Mutations in an antibody Fv against an HTH LytTR-type domain-containing protein

The target was an HTH LytTR-type domain-containing protein from Hymenobacter, possibly a single domain of it.

Target sequence: MRLAEVWLFEISGSYTQIYFDQHRPLIPRTLQHLEQRLDGRVFFRANRQQIINLNWVESIEPWFSNTLKIRLRGGPEVEVSRQQSGRFRELLSL

Starting Fv, numbered sequentially along each chain: VH: QVQLVQSGAEVKKPGASVKVSCKASGYTLTKDYVHWVRQAPGQGLEWMGEIDVLDDETNYNEKFNTRVTMTRDTSTSTVYMELSSLRSEDTAVYYCVLELFSDVILGFQYWGQGTTVTVSS VL: DIQLTQSPSFLSASVGDRVTITCSASTSNAVIEWYQQKPGKAPKLLIYTNSNLQSGVPSRFSGSGSGTEFTLTISSLQPEDFATYYCHQASSTSGTFGQGTKLEIK

A model of the two together, with the target as the first chain:
Amino acid sequence: MRLAEVWLFEISGSYTQIYFDQHRPLIPRTLQHLEQRLDGRVFFRANRQQIINLNWVESIEPWFSNTLKIRLRGGPEVEVSRQQSGRFRELLSL
Amino acid sequence: QVQLVQSGAEVKKPGASVKVSCKASGYTLTKDYVHWVRQAPGQGLEWMGEIDVLDDETNYNEKFNTRVTMTRDTSTSTVYMELSSLRSEDTAVYYCVLELFSDVILGFQYWGQGTTVTVSS
Amino acid sequence: DIQLTQSPSFLSASVGDRVTITCSASTSNAVIEWYQQKPGKAPKLLIYTNSNLQSGVPSRFSGSGSGTEFTLTISSLQPEDFATYYCHQASSTSGTFGQGTKLEIK
């Protein structure tokens, strides 16, 4: 399985849950750890709890308090935090 | 095209230490993870631990925690596993296994050829 | 912390038989890999992420299961399938292997 198939990393207690296909495994690597190593042109820290794969973004819409709501092709919705919304728009040239 | 080449077989006496090398070729180790797995004759696979090549952080199986040390040399794309205070039950084939970070593969695809360590008096 | 239990530990079967090996994980939402190991060789990845066939692996191999129960199936056993098979929890903090299933061909 390749990084390109992962569409979401999410905090789950002391672990990080990986989302790919219908699988939800847990790894001991923190989002901070992953963020330092992932290609920032492909993966984006949307908020404190989630890193998304930008190539899996299906739709983006404005949300409350200057946040963004995104839908991933895998189905989940993810809120881009207020702090991260500016960086997100820049990466997508929005 | 990634190939892991391990150092040659070792014969050691009880109480000695062994240091096995694992060199990646066709690929430069930067932010990958290298695992070590051993297998005693006629026995199953036993995970010994891992090293994060980027920051030198290690995670050891509790069974080996006091006797194993994993290190890396990024300039040569080489990692090392040292096992101290050897006993006869440490006789095994020792494999290095590469977990590529750029491919978050939840499988162990890239194995070294194995290094036989024999501990005998 | 994560434990994998394989069943059976030993299996003898004839060429052409359908063979099933099971792996039980102590935690839910496990992601299981299956490995084949022949004597004197490093293990070879067969199945990743529960059911995905690794490139170059014959289609007679398949994986299934979710949650805590997983299976490896060989649909029509071939002479080259004599080996020991291991399940492995890829998502664990400690890389736990099952104890192995030795498959012998009659």

Nothing was measured experimentally, so all structures and binding effects are computational predictions.

The first design carried heavy-chain Y33H/D55V/F101R. By the model's reckoning, it was a far weaker binder than the starting Fv. Originally, Y33 lay against target R29 and hydrogen-bonded to target H33, D55 formed a salt bridge with target R37, and F101 packed against target L34, R37 and L38. The mutant could not be placed reliably. An arginine beside two leucines and another arginine seems a poor match, but the three effects could not be separated.

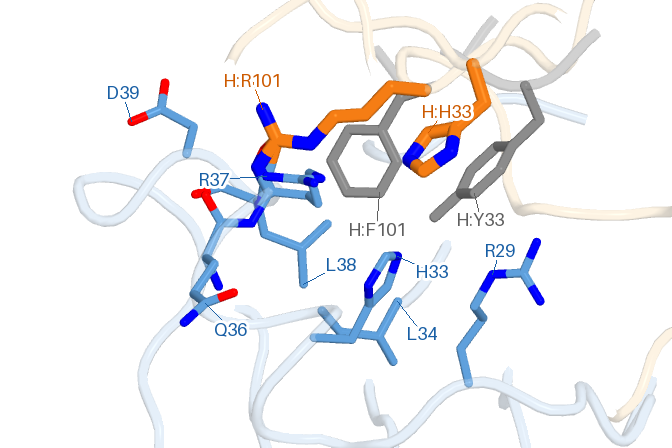
Heavy-chain F101R and Y33H near target R29, H33, L34, R37 and L38, with old side chains gray, new ones orange and target residues blue. These views use one predicted model apiece and draw its polar contacts as dashes; the text goes by what most predictions agree on, which may be fewer bonds.

Next came heavy-chain Y33F alone, in CDR-H1. The modeled complex suggested tighter binding than the starting Fv. Removing the hydroxyl cost the hydrogen bond to target H33, but the ring now packed against target R29, H33 and R37, and the pose shifted. Heavy-chain K31 gained a backbone hydrogen bond to target R37, and light-chain V31 moved from target P25 to Y15 and L26. Heavy-chain D55 lost its salt bridge, and light-chain T49 left target F20. Aromatic packing in this pose was apparently worth more than the lost contacts. This became the best design so far.

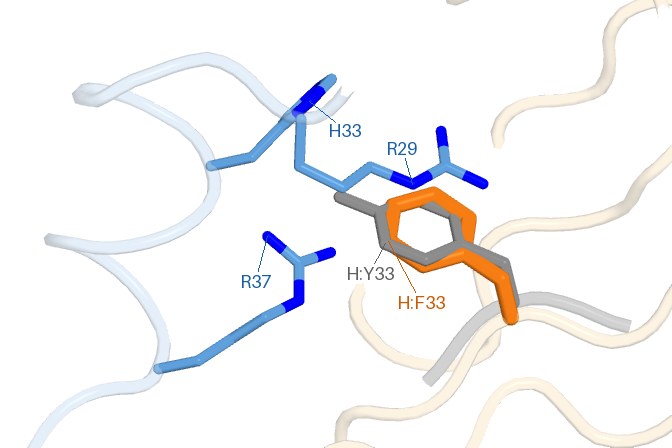
Heavy-chain Y33F with target R29, H33 and R37, the earlier binder superimposed on the new pose.

Heavy-chain D103N, in CDR-H3, basically left predicted binding level with the best design so far. The aspartate had only grazed target M1, and the asparagine made no lasting contact, so the charge here probably contributed little. The aspartate stayed.

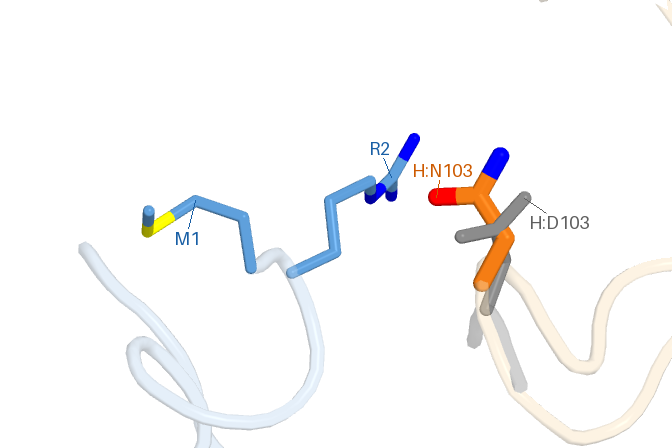
Heavy-chain D103N with target M1 and R2.

Light-chain S91Y, in CDR-L3, gave a weaker binder than the best design so far, by the model's reckoning. The serine had just brushed target P28, whereas the tyrosine packed against target M1, P25 and I27. However, the pose shifted and several starting contacts returned, including the heavy-chain D55 salt bridge. Heavy-chain F33 lost its packing on target R37, and heavy-chain K31 its backbone hydrogen bond there. The bulky ring may have undone the fit gained with Y33F, and it was dropped.

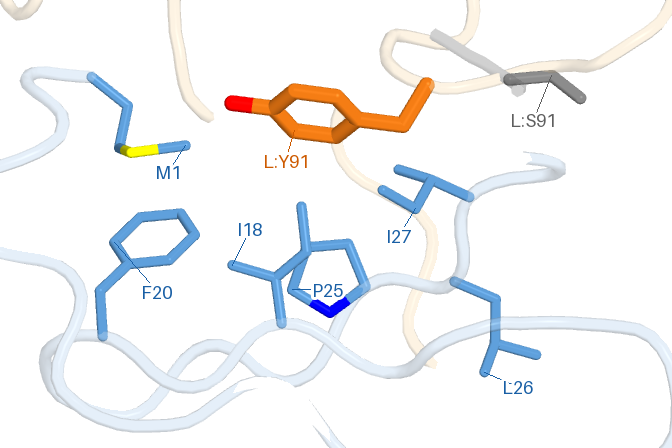
Light-chain S91Y with target M1, P25, I27 and their neighbors, the earlier binder superimposed on the new pose.

For heavy-chain D103Y with light-chain N29D, the modeled complex suggested binding about equal to the best design so far. The tyrosine packed against target M1 and R2, while light-chain residue 29 only skimmed target Y15 in either form. Heavy-chain F101 gained target L3, and heavy-chain V104 lost target M1. These exchanges around the target's N-terminus brought no net benefit, and neither mutation was kept.

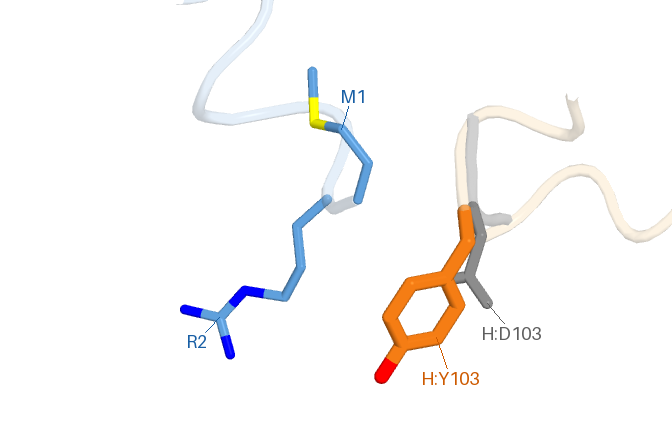
Heavy-chain D103Y with target M1 and R2.

Heavy-chain F101S with light-chain Y48F pushed predicted binding far below the best design so far. F101 had covered target L34, R37 and L38, and Y48, a framework residue, had rested on target P25. No trustworthy pose emerged for the mutant, and it was discarded. Losing a whole ring from a leucine patch is a likelier cause than losing one hydroxyl, although neither mutation was tried alone.

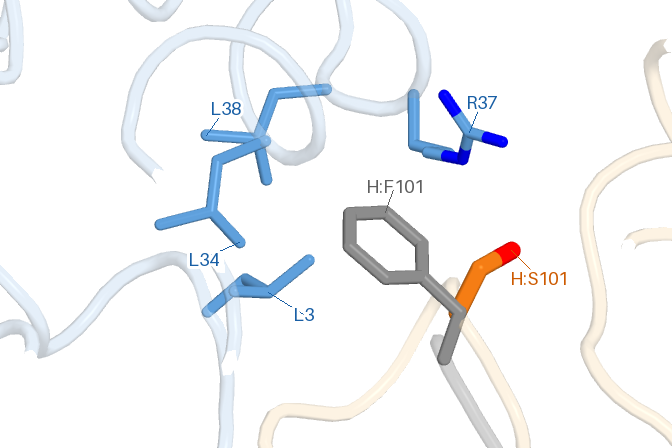
Heavy-chain F101S with target L3, L34, R37 and L38.

By the model's reckoning, heavy-chain L100R with light-chain N52F made a stronger binder than the best design so far. In CDR-L2, the phenylalanine packed against target H23, which the asparagine had hardly reached. Heavy-chain residue 100, in CDR-H3, had no stable target contact before or after. The ring against histidine is the visible explanation, but an indirect effect of the arginine could not be excluded. Both mutations were carried forward alongside heavy-chain F33.

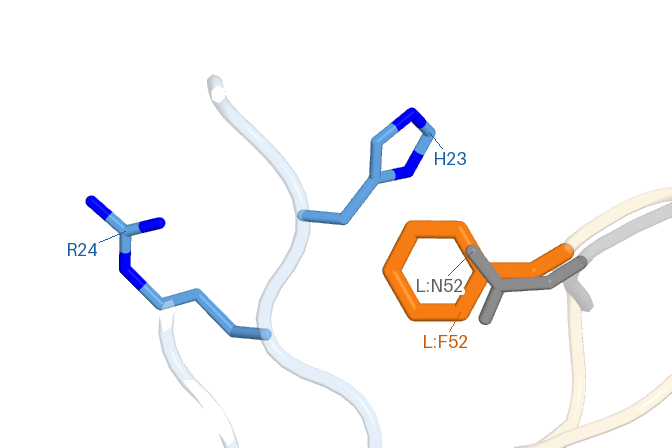
Light-chain N52F with target H23 and R24.

The modeled complex suggested that heavy-chain E99D, in CDR-H3, loosened binding relative to the best design so far. Both acids formed a salt bridge with target R29, but in the mutant heavy-chain F33 no longer packed on target R37. A side chain one carbon shorter may have held the bridge only at the expense of the neighboring fit. The glutamate was retained.

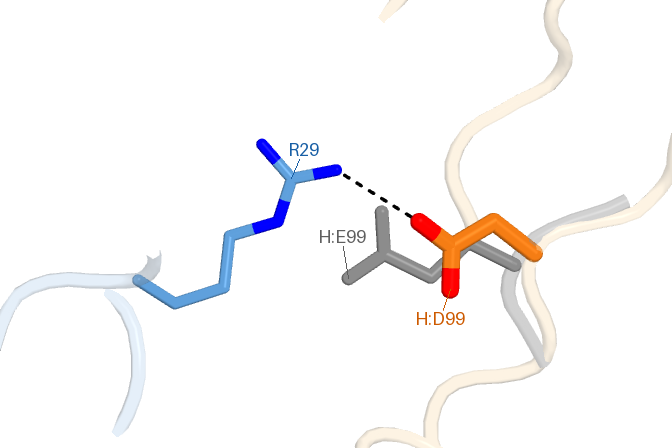
Heavy-chain E99D with target R29.

Heavy-chain F33Y with light-chain V31I moved predicted binding downward from the best design so far. The restored tyrosine packed on target R29 and R37 but lost target H33. The isoleucine touched target Y15 and L26 just as the valine had, and heavy-chain V104 picked up target I18. The result agreed with the earlier preference for phenylalanine over tyrosine, though V31I may have contributed. Neither was adopted.

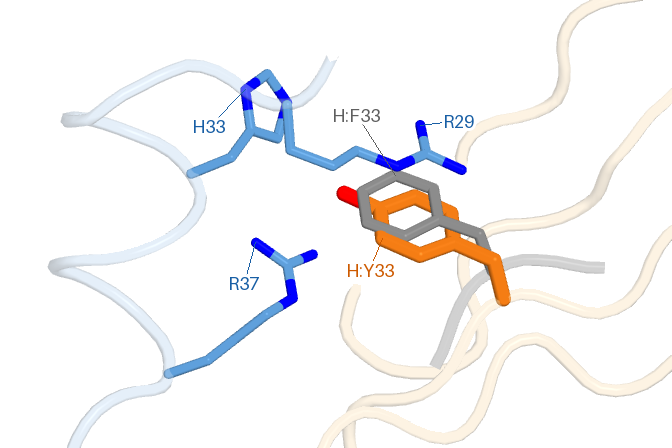
Heavy-chain F33Y with target R29, H33 and R37.

Heavy-chain L54E/E99Q/F101E was, by the model's reckoning, a far weaker binder than the best design so far. L54 had packed on target Q36 and R37, E99 had paired with target R29, and F101 had lain against target L3, L34, R37 and L38. The model found no convincing placement for the mutant, which was set aside. It removed a salt-bridging charge and put acids at two packing positions, and any of these could have hurt.

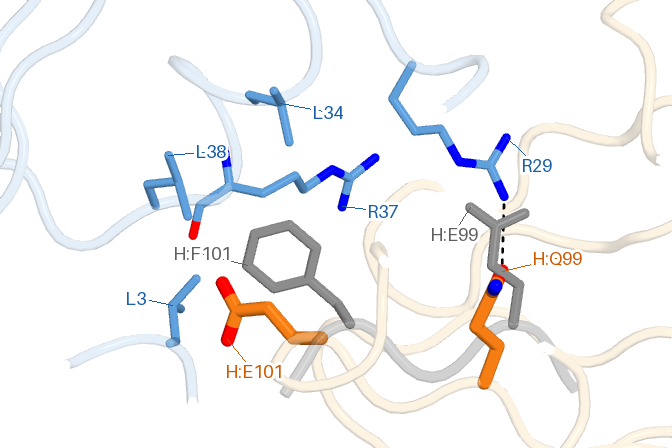
Heavy-chain F101E and E99Q with target L3, R29, L34, R37 and L38.

The modeled complex suggested that light-chain A30G, in CDR-L1, bound about as well as the best design so far. The alanine had no persistent target contact, and the glycine only grazed target Y15. The methyl group seemed to matter little, and the best design so far stood.

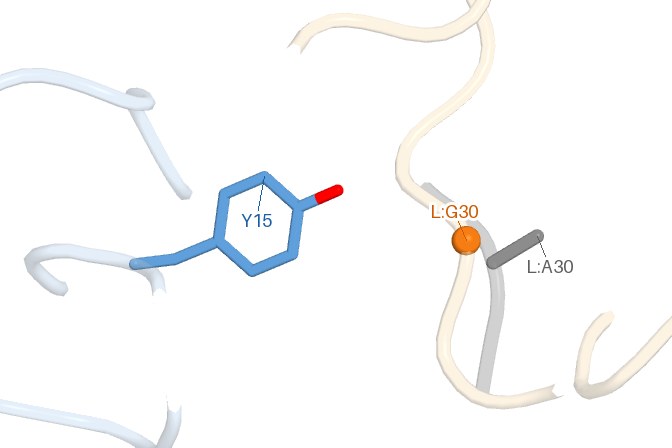
Light-chain A30G with target Y15.

Heavy-chain F33W/F108L with light-chain A30G pushed predicted binding above the best design so far. Tryptophan packed against the same target R29, H33 and R37 as phenylalanine, perhaps covering them more fully. Heavy-chain residue 108, in CDR-H3, had no steady target contact in either form, and the glycine again brushed target Y15. Since A30G alone had been neutral, the heavy-chain mutations or the combination probably accounted for the gain. All three were carried forward.

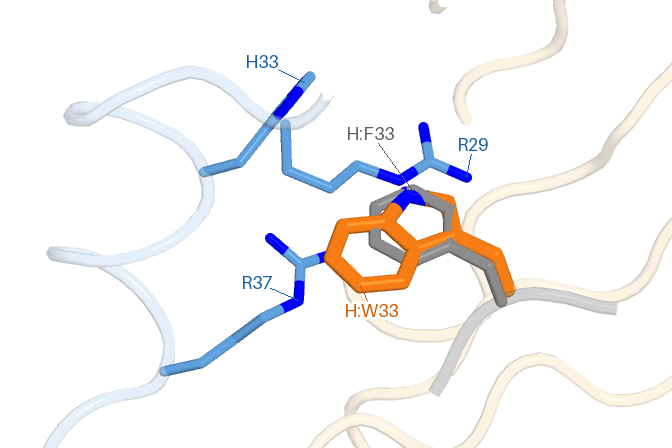
Heavy-chain F33W with target R29, H33 and R37.

By the model's reckoning, heavy-chain W33F with light-chain G95S was about as good a binder as the best design so far. Phenylalanine kept all the tryptophan's packing partners, and light-chain residue 95, in CDR-L3, made no stable target contact either way. Light-chain A90 lost a backbone hydrogen bond to target Y15 without evident cost. This cautioned against crediting the previous gain to tryptophan alone. Neither mutation was kept.

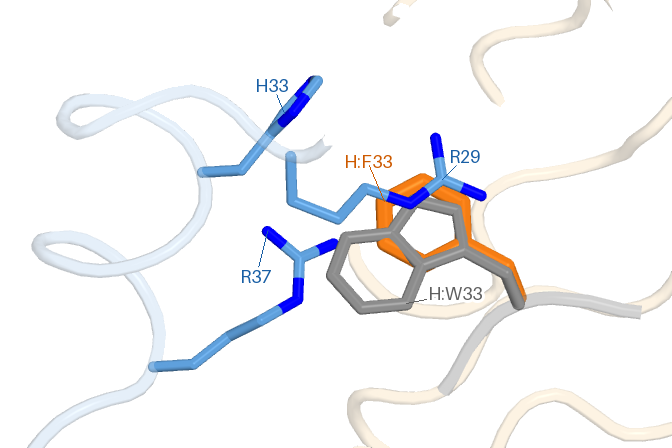
Heavy-chain W33F with target R29, H33 and R37.

For heavy-chain W33F/S102I with light-chain S94T, the modeled complex suggested looser binding than the best design so far. The ring again kept its partners. Heavy-chain residue 102 lost its faint contact with target L3, and light-chain residue 94 had no steady contact before or after. Light-chain F52 gained packing on target H23, but heavy-chain L106 left target P25 and the light-chain A90 hydrogen bond disappeared. As W33F had just been tolerated, the new branched side chains may have disturbed their loops. The design was dropped.

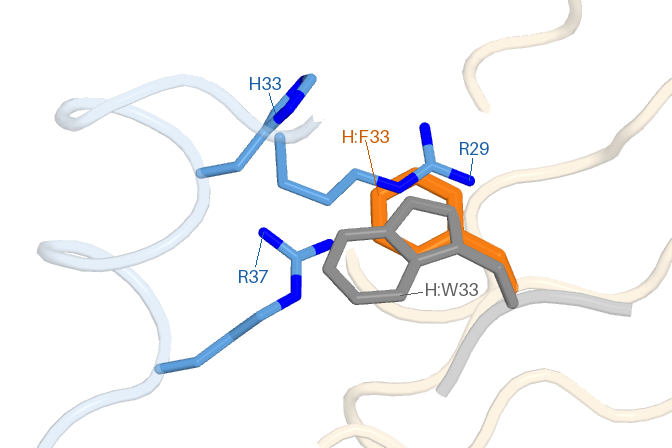
Heavy-chain W33F with target R29, H33 and R37.

Heavy-chain D52E with light-chain T49A lowered predicted binding compared with the best design so far. In CDR-H2, the glutamate kept the salt bridge to target R37 and added a hydrogen bond to target H33. In CDR-L2, the threonine had packed on target P25 and L26 and hydrogen-bonded to the L26 backbone, whereas alanine scarcely reached either. Light-chain F52 gained target H23, but heavy-chain L106 lost target M1 and P25, and light-chain A90 lost its hydrogen bond. The contacts pointed toward T49A as the cause without isolating it, and both were rejected.

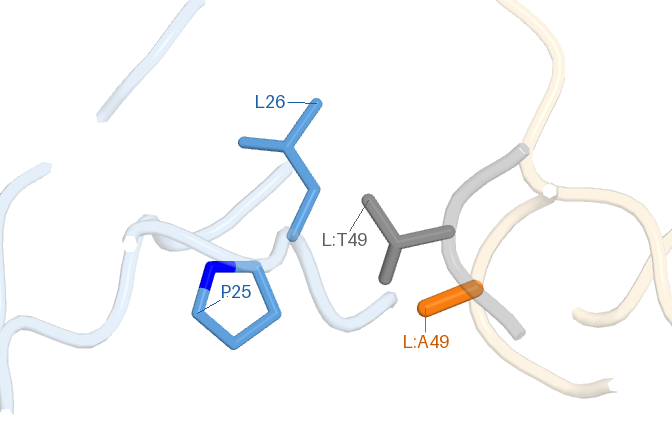
Light-chain T49A with target P25 and L26.

Heavy-chain L54D, in CDR-H2, was a weaker binder than the best design so far, by the model's reckoning. Leucine had packed on target Q36 and R37. Aspartate touched only R37 and formed no salt bridge, while light-chain F52 lost target P25. This position seemed to need nonpolar surface more than charge, so the leucine stayed.

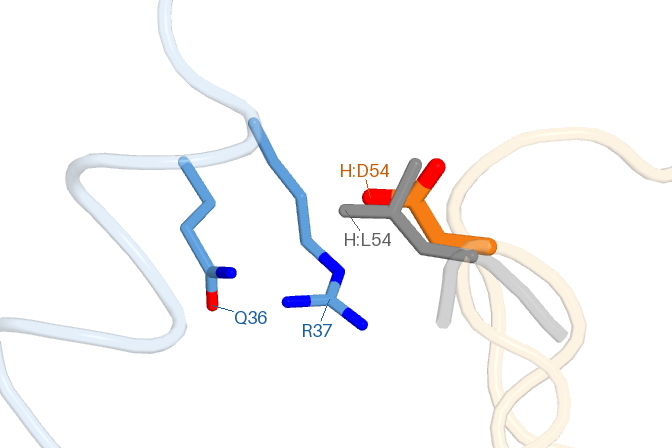
Heavy-chain L54D with target Q36 and R37.

The modeled complex suggested that heavy-chain K31E/F101W loosened binding relative to the best design so far. The glutamate kept the lysine's packing and backbone hydrogen bond with target R37, but lost the side-chain hydrogen bond to that residue's backbone, which a carboxylate cannot donate. Tryptophan reached the same target L3, L34, R37 and L38 as phenylalanine. Either the missing bond or the larger ring could have been responsible, and neither mutation was kept.

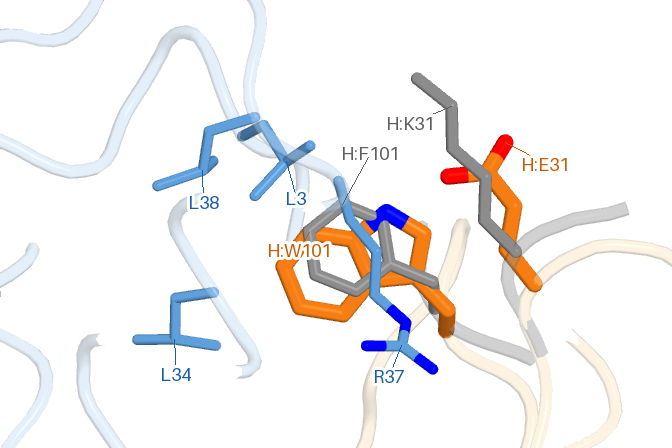
Heavy-chain F101W and K31E with target L3, L34, R37 and L38.

The best design overall carried heavy-chain Y33W/L100R/F108L and light-chain A30G/N52F. It was predicted to bind far better than the starting Fv, with moderate confidence in the modeled interface.

Final sequences: VH: QVQLVQSGAEVKKPGASVKVSCKASGYTLTKDWVHWVRQAPGQGLEWMGEIDVLDDETNYNEKFNTRVTMTRDTSTSTVYMELSSLRSEDTAVYYCVLERFSDVILGLQYWGQGTTVTVSS VL: DIQLTQSPSFLSASVGDRVTITCSASTSNGVIEWYQQKPGKAPKLLIYTNSFLQSGVPSRFSGSGSGTEFTLTISSLQPEDFATYYCHQASSTSGTFGQGTKLEIK

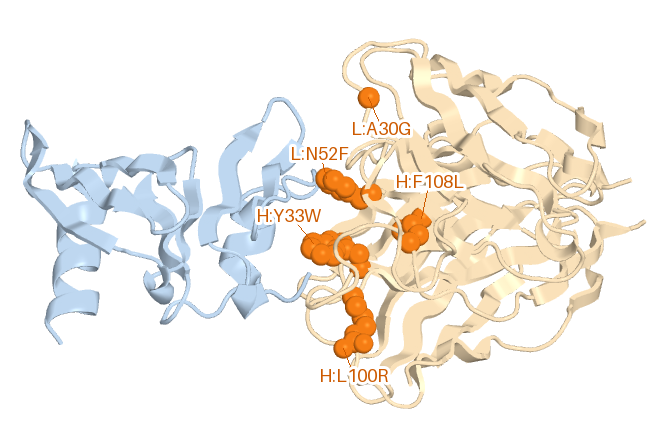
The whole final complex, with the target pale blue, the binder pale orange and side chains that differ from the start as orange spheres.

The predictions favored a heavy chain fitted around target R29 and R37. Glutamates at heavy-chain 50 and 99 paired with R29, and aspartate at 52 paired with R37. Heavy-chain 33 did best with tryptophan or phenylalanine, 54 with leucine, and 31 with a lysine able to bond to the target backbone. Phenylalanine at heavy-chain 101 covered the target's leucine patch, and every design that made it small or charged lost a reliable pose, always alongside other mutations.

Across target Y15 and P25 to P28, the favored design used light-chain V31, Y48, T49, F52, A90 and S92, together with heavy-chain L106. These mostly supplied packing, with hydrogen bonds from T49 to the target L26 backbone and from the V31 and A90 backbones to target Y15. The predictions argued against a bulky residue at light-chain 91, a shorter acid at heavy-chain 99, and acids in place of packing residues merely because a target arginine was nearby.